# Antibody Fv mutations against a putative Se/S carrier protein-like domain

The target was a putative Se/S carrier protein-like domain-containing protein from Oscillospiraceae, possibly just one domain of it. The site comprised two helical stretches and their adjoining loops. All structures and outcomes here were computed, and none was measured.

Target sequence: MNFEYCLIVFNSTHAAMAAEKALKGSFEITIMPTLREISQSCGISVRFLPGDYDAVKAFLPGSPVPEGSYTIYGVARVDGKVVPQQLYPELA

Starting Fv: VH: DVQLQQSGAELVRPGASVKLSCKASGYDVLYLPLHWVKQTPVHGLEWIGAIHIGLGNTAYSQKFKGKATKTADKSSSTAYMELRSLTSEDSAVYYCTIPTRKRGFKQYWGQGTLVTVSS VL: DIVMTQSPKSMSMSVGERVTLSCKASENVKNLLSWYQQKPEQSPKLLIYGASNRYTGVPDRFTGSGSATDFTLTLSSVQAEDLADYYCGQLTVKLITFGAGTKLELK

Folding the sequences together gives this model.
């Protein structure tokens, strides 16, 4: 599966702001509106490069971003439509 | 780009403590974790730990938790590492290094600080 | 703790020979593996990141390969300037674990 980008979505604006501060020095990130295809309580998301997924996932535990406050998606374009796929937490 | 300038060589006696410094300058250094690395001929490169200069959070290698203490001064963008209860096994070159994935993968290194512990 | 095991400890060779250096991780480190070159009295220099990506300015005779737990650095034709110590490191921006290194010497 080739993703165009990865997206971190949050359960609060506070978590989103903490993530931006923690990640922006070490990773190439962009703040963007949360995709309408994703149901969330916070409209602010962090976009990052798919090649950095393993490094970002390893970075977040023990960071100022609270455990359980975020979900990570890979975002692809299929037949002209934006298709998010949940990558973390893994689905059973 | 980031530049890392380390403090000068140290000659110290067993049982003493030493405080090493690493001044970071350049783009976004307050948002970057800074790592400390020990090098000896016997063990090669050994990771000691990291400190986020701006946020202050730390991580330590299990081996060095009782030996090394890391602090930082945000206003001068300087990381510090104190080594206590020195023995001859602490004689080494100590490096600071900053990896980043922003604008492609890069890793910056200080010039190293020689610590010699002799009686 | 993740343990990185490098082999061999040292190796003597002639210019032009093909060299393969090994690095094994005690746990799955995905592709978060870097290779470093260090010459006498110099800081380490990055050669390979992400297991297989050459850093800027690194000659294409250096090739990194592997994933998960087994990694190799291959020099297709060793040159005199390649005399150095070589380290692998499991690297995130949060923590690093190094191997003990491989010394490359000329005969």

Residues are numbered sequentially along each chain. Each round mutated the best design so far, the incumbent, and was compared with it.

## CDR-H1 and the light-chain loops

Round 1 combined heavy-chain Y31K with light-chain V93M. The tyrosine had rested against target K24, and the valine against target S26, F27 and F59. Computed binding fell sharply, and no reliable pose emerged. Lysine may have repelled K24, or methionine crowded the valine's niche.

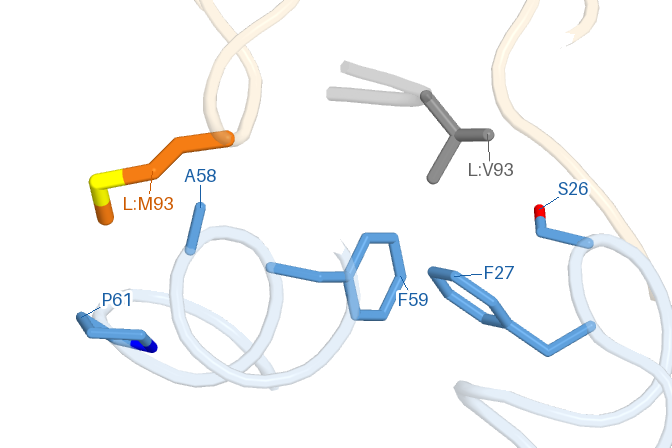
Light-chain V93M overlaid on the incumbent's pose near target S26, F27 and F59, with the old side chain gray, the new one orange and target residues blue. Only one of the repeated predictions is pictured each time, with dashes for its possible hydrogen bonds; the description keeps to bonds found in a majority of the models.

In round 2, heavy-chain Y31L replaced the same tyrosine, while light-chain K94L removed a lysine that touched target F59 and hydrogen-bonded to the backbone of F59 and P61. The pair was predicted to destabilize the complex severely. Without a trustworthy pose, neither mutation could be singled out.

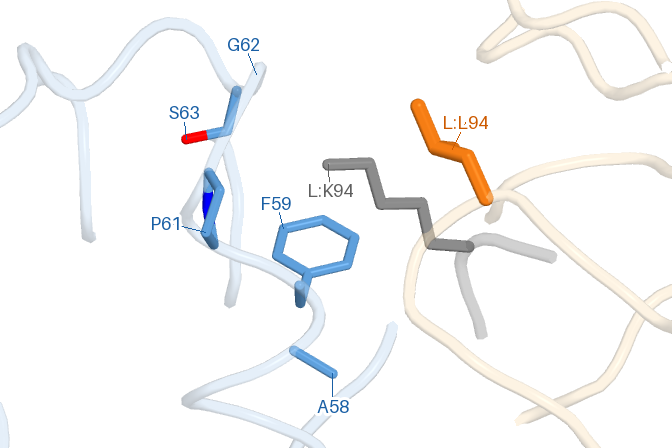
Light-chain K94L overlaid on the incumbent's pose near target F59, P61 and G62.

Round 3 paired heavy-chain Y31T, again beside target K24, with light-chain K30N, whose lysine had lain against target D54. This was a far poorer predicted binder, and its placement was uncertain. Losing a positive charge near the aspartate may have contributed.

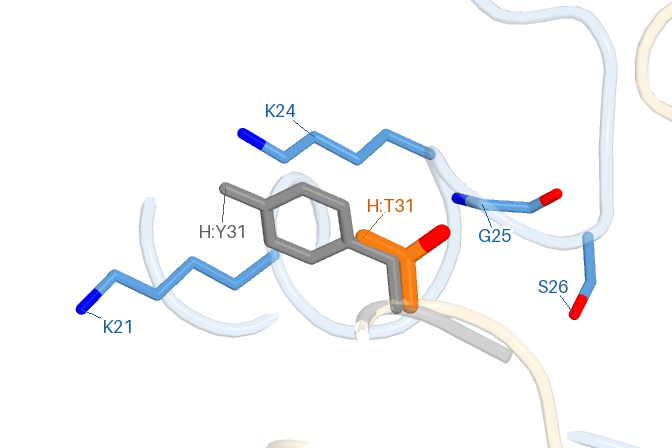
Heavy-chain Y31T overlaid on the incumbent's pose near target K24 and G25.

Round 4 introduced heavy-chain Y31F and L55V, at residues touching target K24 and A22, respectively. The modelled interaction got weaker. The phenylalanine only grazed target G25 and S26, and the shorter valine made no lasting contact, so losses at both positions probably mattered.

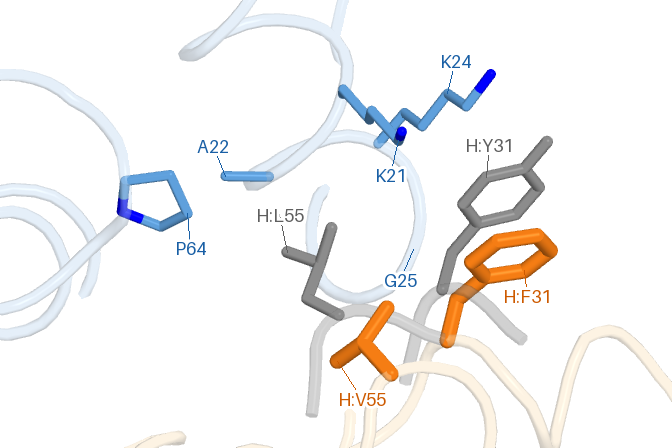
Heavy-chain Y31F and L55V near target A22, K24 and G25.

Round 5 tested heavy-chain L32I alone, where leucine had covered target G25. Computed binding was essentially unchanged, and the starting design remained the incumbent. Isoleucine also covered G25, and heavy-chain K102 added a contact with target K24. The exposed glycine apparently accepted either isomer.

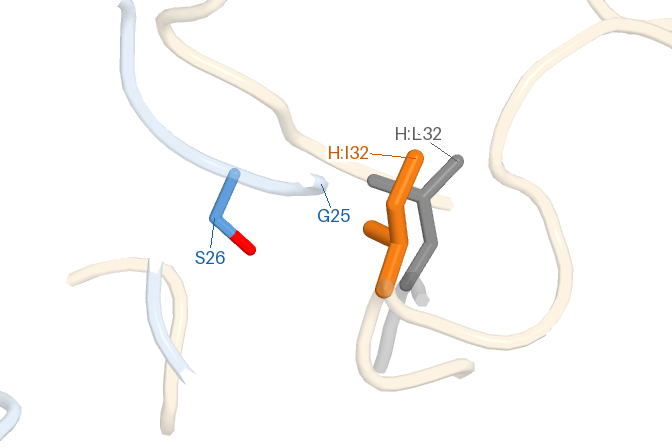
Heavy-chain L32I beside target G25 and S26.

## CDR-H3, CDR-H2 and the surface around target F59

Round 6 joined heavy-chain R101H to light-chain K94M. The arginine had formed a salt bridge with target D52, a backbone-to-backbone hydrogen bond with S26 and contacts with F27 and A55; the lysine had bonded to the target backbone at F59 and P61. The variant was expected to be a much weaker binder and lacked a credible pose. Histidine, shorter and mostly neutral, probably could not sustain the salt bridge, although K94M may have shared responsibility.

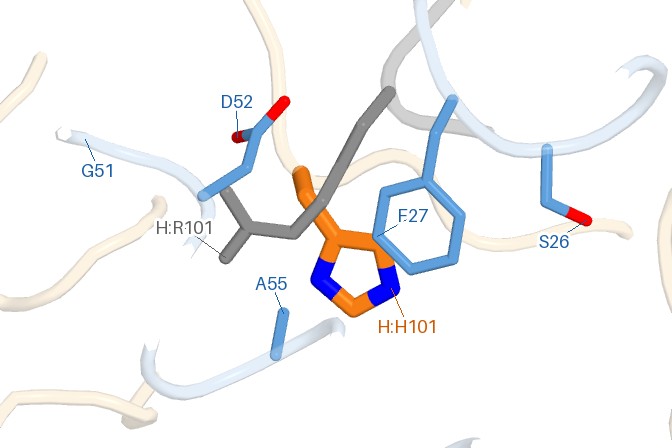
Heavy-chain R101H overlaid on the incumbent's pose near target S26, F27, D52 and A55.

Round 7 made the single mutation heavy-chain N57F, at an asparagine that merely brushed target G62. Computed binding rose greatly, and the variant became the incumbent. The ring settled against target F59, S63 and P64. Aromatic and proline rings are good partners for phenylalanine, which likely buried nonpolar surface that asparagine had left uncovered.

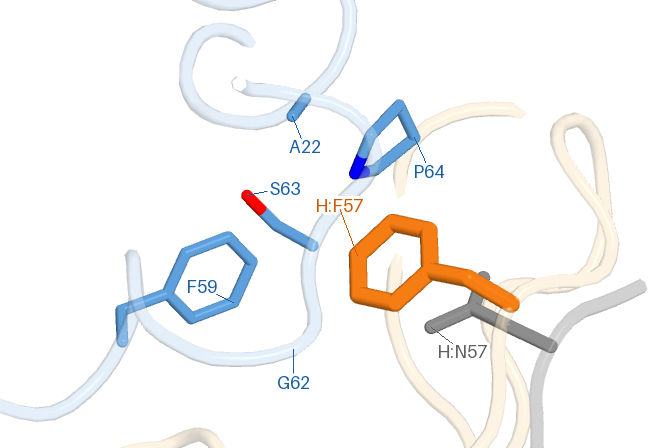
Heavy-chain N57F near target F59, S63 and P64.

Round 8 combined heavy-chain Y31D, facing target K24, with light-chain V93P, facing target S26, F27 and F59. The modelled interaction got stronger, and both mutations were carried forward. Each kept its predecessor's partners, while heavy-chain P33 gained contact with target F59. Aspartate may have complemented the lysine's charge, and proline may have stiffened CDR-L3, but neither was tested alone.

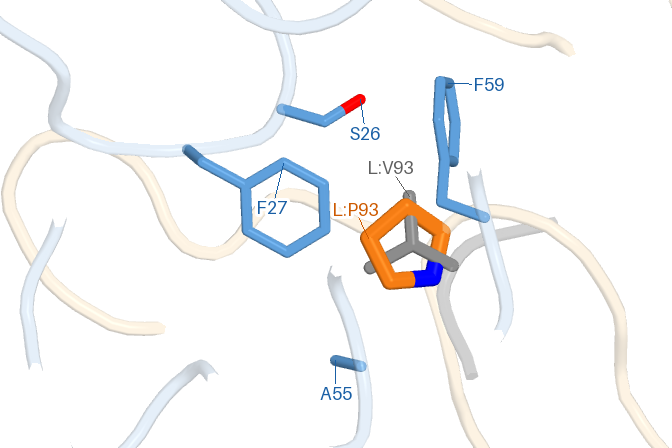
Light-chain V93P beside target S26, F27 and F59.

In round 9, heavy-chain F105V altered a residue with no persistent target contact. Light-chain K94L accompanied it, replacing a lysine that still touched target F59 and now bonded to the backbone of A58 and P61. The result was a much poorer predicted binder with no dependable pose. The phenylalanine may have supported CDR-H3 from within the antibody, a role that target contacts would not reveal.

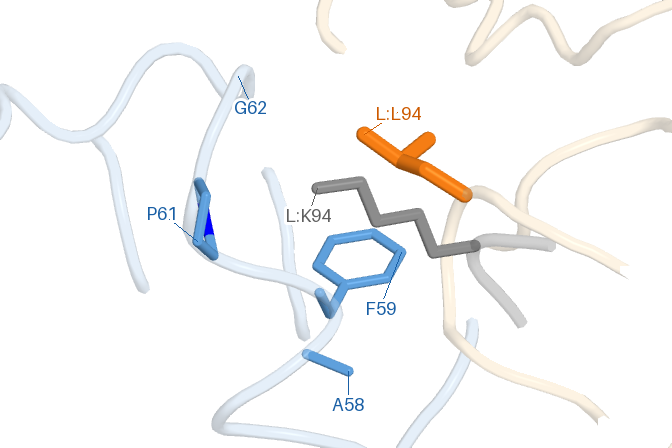
Light-chain K94L overlaid on the incumbent's pose near target A58, F59 and P61.

Round 10 paired light-chain K94Q, at that same lysine, with heavy-chain F57N, removing a ring that by then touched target A22, F59, S63 and P64. Computed binding dropped steeply. Glutamine met target F59 and G62 without the backbone bonds, and asparagine retained only P64. Heavy-chain P33 lost target F59, while heavy-chain R101 lost its packing against target D52 and a hydrogen bond to the G51 backbone. Given round 7, the missing ring was the likelier cause.

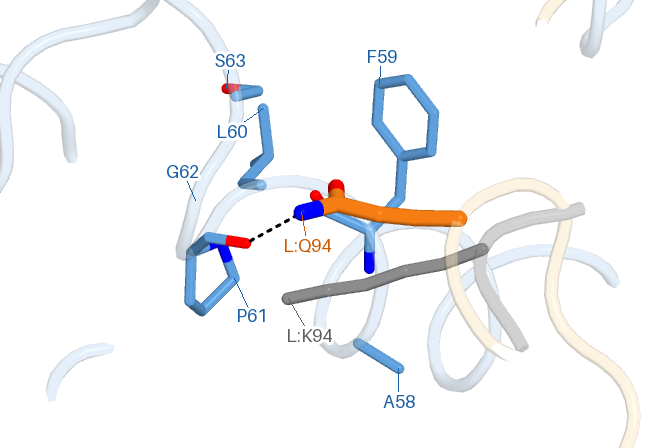
Light-chain K94Q near target A58, F59, P61 and G62.

Round 11 changed the same ring through heavy-chain F57M and added heavy-chain T58D, at a position without regular target contact. The pair was predicted to destabilize the complex. Methionine kept target F59, S63 and P64 but not A22, and aspartate found no partner. A flexible side chain may have filled this patch less well than a ring, though the added charge could also have been costly.

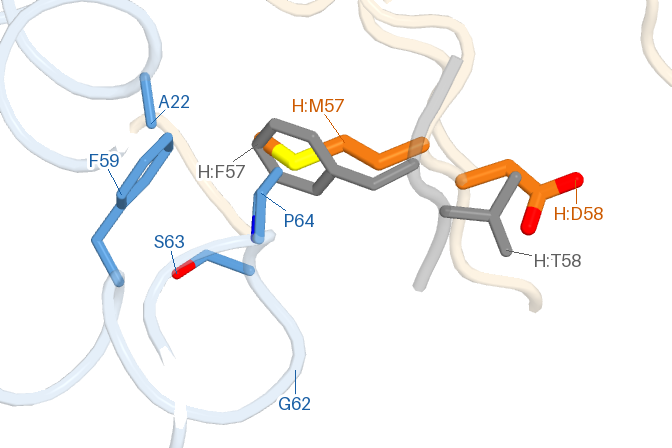
Heavy-chain F57M and T58D near target A22, F59, S63 and P64.

Round 12 made two heavy-chain reversions: D31Y, next to target K24, and F57N, on the patch from target A22 to P64. The modelled interaction became far weaker. Tyrosine still touched K24, but asparagine reached only P64, and heavy-chain R101 again lost its bond to target G51. The shrunken contact pointed mainly to position 57.

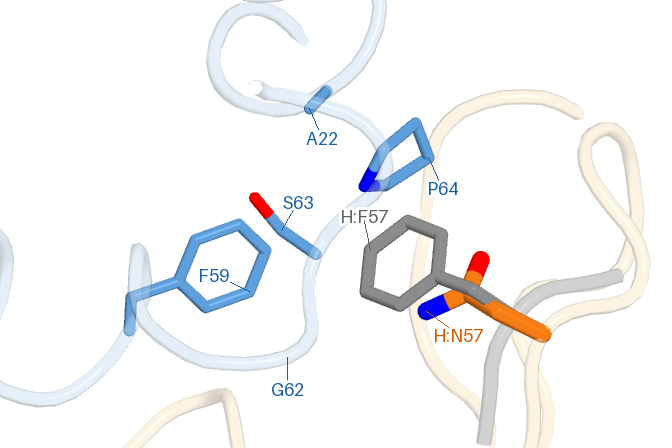
Heavy-chain F57N near target A22, F59, S63 and P64.

## CDR-H3 and the light-chain side of the interface

Round 13 tested heavy-chain R103G alone, at an arginine whose backbone hydrogen-bonded to target E28. A much weaker binder was expected. The pose shifted, and glycine held no stable contact. Heavy-chain R101 lost its bond to target G51, light-chain L32 left target D54, and light-chain P93 left target S26. Glycine can make the same backbone bond, so added loop flexibility or lost charge was the probable cause.

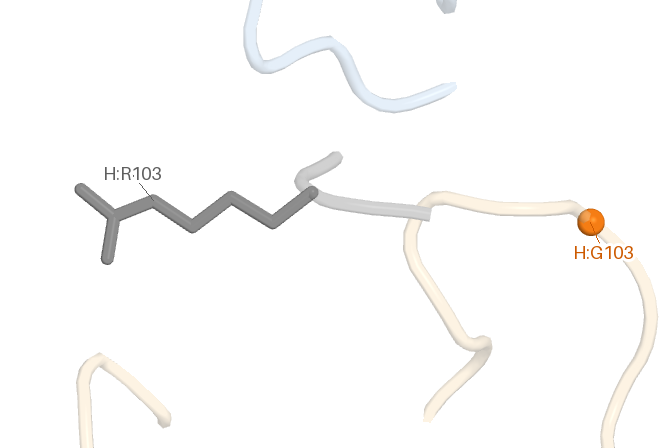
Heavy-chain R103G with the earlier binder overlaid on the new pose, and no target residue near enough to be drawn.

Round 14 combined heavy-chain R101S with light-chain K94H. The arginine had engaged target S26, F27, G51, D52 and A55, and the lysine target A58, F59 and P61. Computed binding went down heavily, leaving no well-defined pose. As in round 6, loss of the salt bridge was a plausible but unisolated cause.

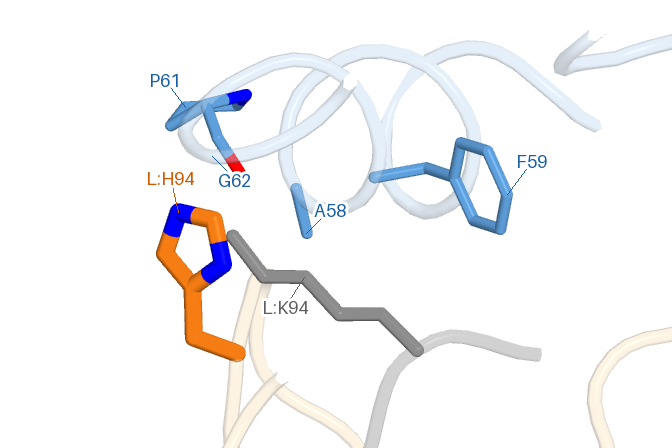
Light-chain K94H overlaid on the incumbent's pose near target A58, F59 and P61.

In round 15, heavy-chain F57T replaced the ring on target A22, F59, S63 and P64, and light-chain L32N replaced a leucine on target D54 and A55. These were predicted to destabilize the complex greatly. Threonine touched only P64, asparagine made no consistent contact, and heavy-chain P33 and R101 suffered the same losses as in round 10. Both polar replacements probably buried too little surface.

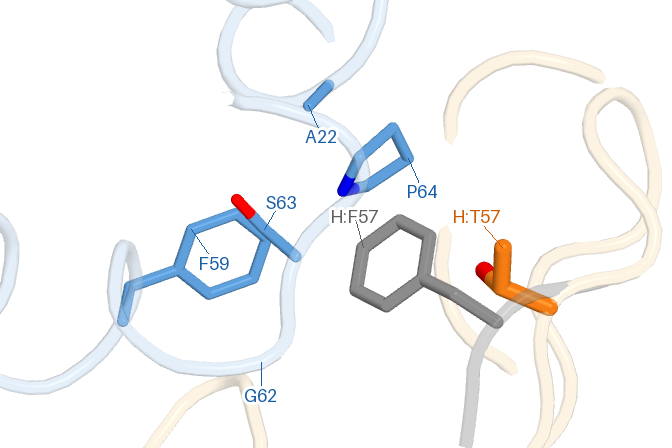
Heavy-chain F57T near target A22, F59, S63 and P64.

Round 16 paired light-chain A51V, at a residue with no sustained target contact, with light-chain K94L, at the lysine engaging target A58, F59 and P61. The variant was a better predicted binder and became the incumbent. Leucine gave up the backbone bonds but lay against target F59 and G62, and heavy-chain F57 also reached G62. Valine remained off the interface. Nonpolar packing may have compensated for the bonds, yet K94L had accompanied large predicted losses in rounds 2 and 9. Its partner mutations evidently mattered, in ways the contacts did not explain.

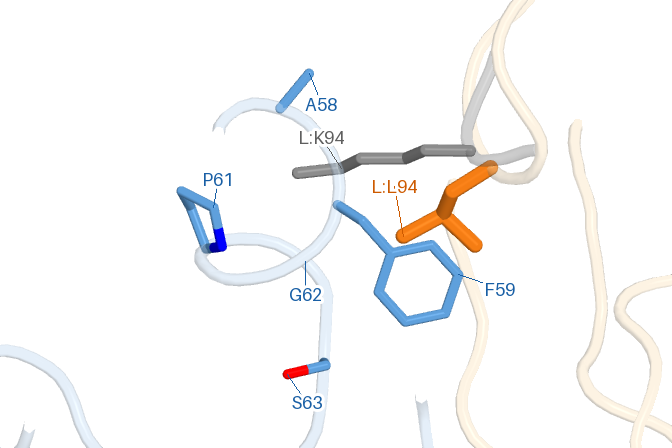
Light-chain K94L near target F59, P61 and G62.

## What the target asks of a binder

The best design came from round 16 and carried heavy-chain Y31D and N57F with light-chain A51V, V93P and K94L. It had a confidently modelled interface and was expected to be a far stronger binder than the starting Fv.

Final Fv: VH: DVQLQQSGAELVRPGASVKLSCKASGYDVLDLPLHWVKQTPVHGLEWIGAIHIGLGFTAYSQKFKGKATKTADKSSSTAYMELRSLTSEDSAVYYCTIPTRKRGFKQYWGQGTLVTVSS VL: DIVMTQSPKSMSMSVGERVTLSCKASENVKNLLSWYQQKPEQSPKLLIYGVSNRYTGVPDRFTGSGSATDFTLTLSSVQAEDLADYYCGQLTPLLITFGAGTKLELK

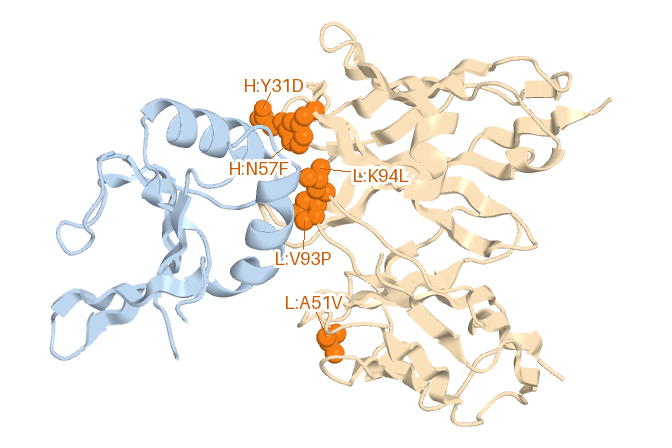
The whole final complex, with the target pale blue, the binder pale orange and side chains differing from the start as orange spheres.

The predictions most clearly favored an aromatic ring at heavy-chain position 57, covering target A22, F59 and the G62–P64 loop. They also favored retaining CDR-H3, where heavy-chain T100, R101 and K102 hydrogen-bonded to the target backbone from K24 to S26, R101 paired with target D52, and R103 bonded to target E28.

Nonpolar side chains suited the surrounding surface: heavy-chain L32 or isoleucine over target G25, heavy-chain L55 on target A22, light-chain L32 on target A55, and light-chain P93 and L94 around target F59. Heavy-chain D31 and light-chain K30 placed complementary charges beside target K24 and D54. Apart from heavy-chain position 32, these preferences rested on paired mutations.

The predictions argued against small polar residues at heavy-chain position 57 and glycine at 103 and, less directly, against replacing heavy-chain R101 or F105.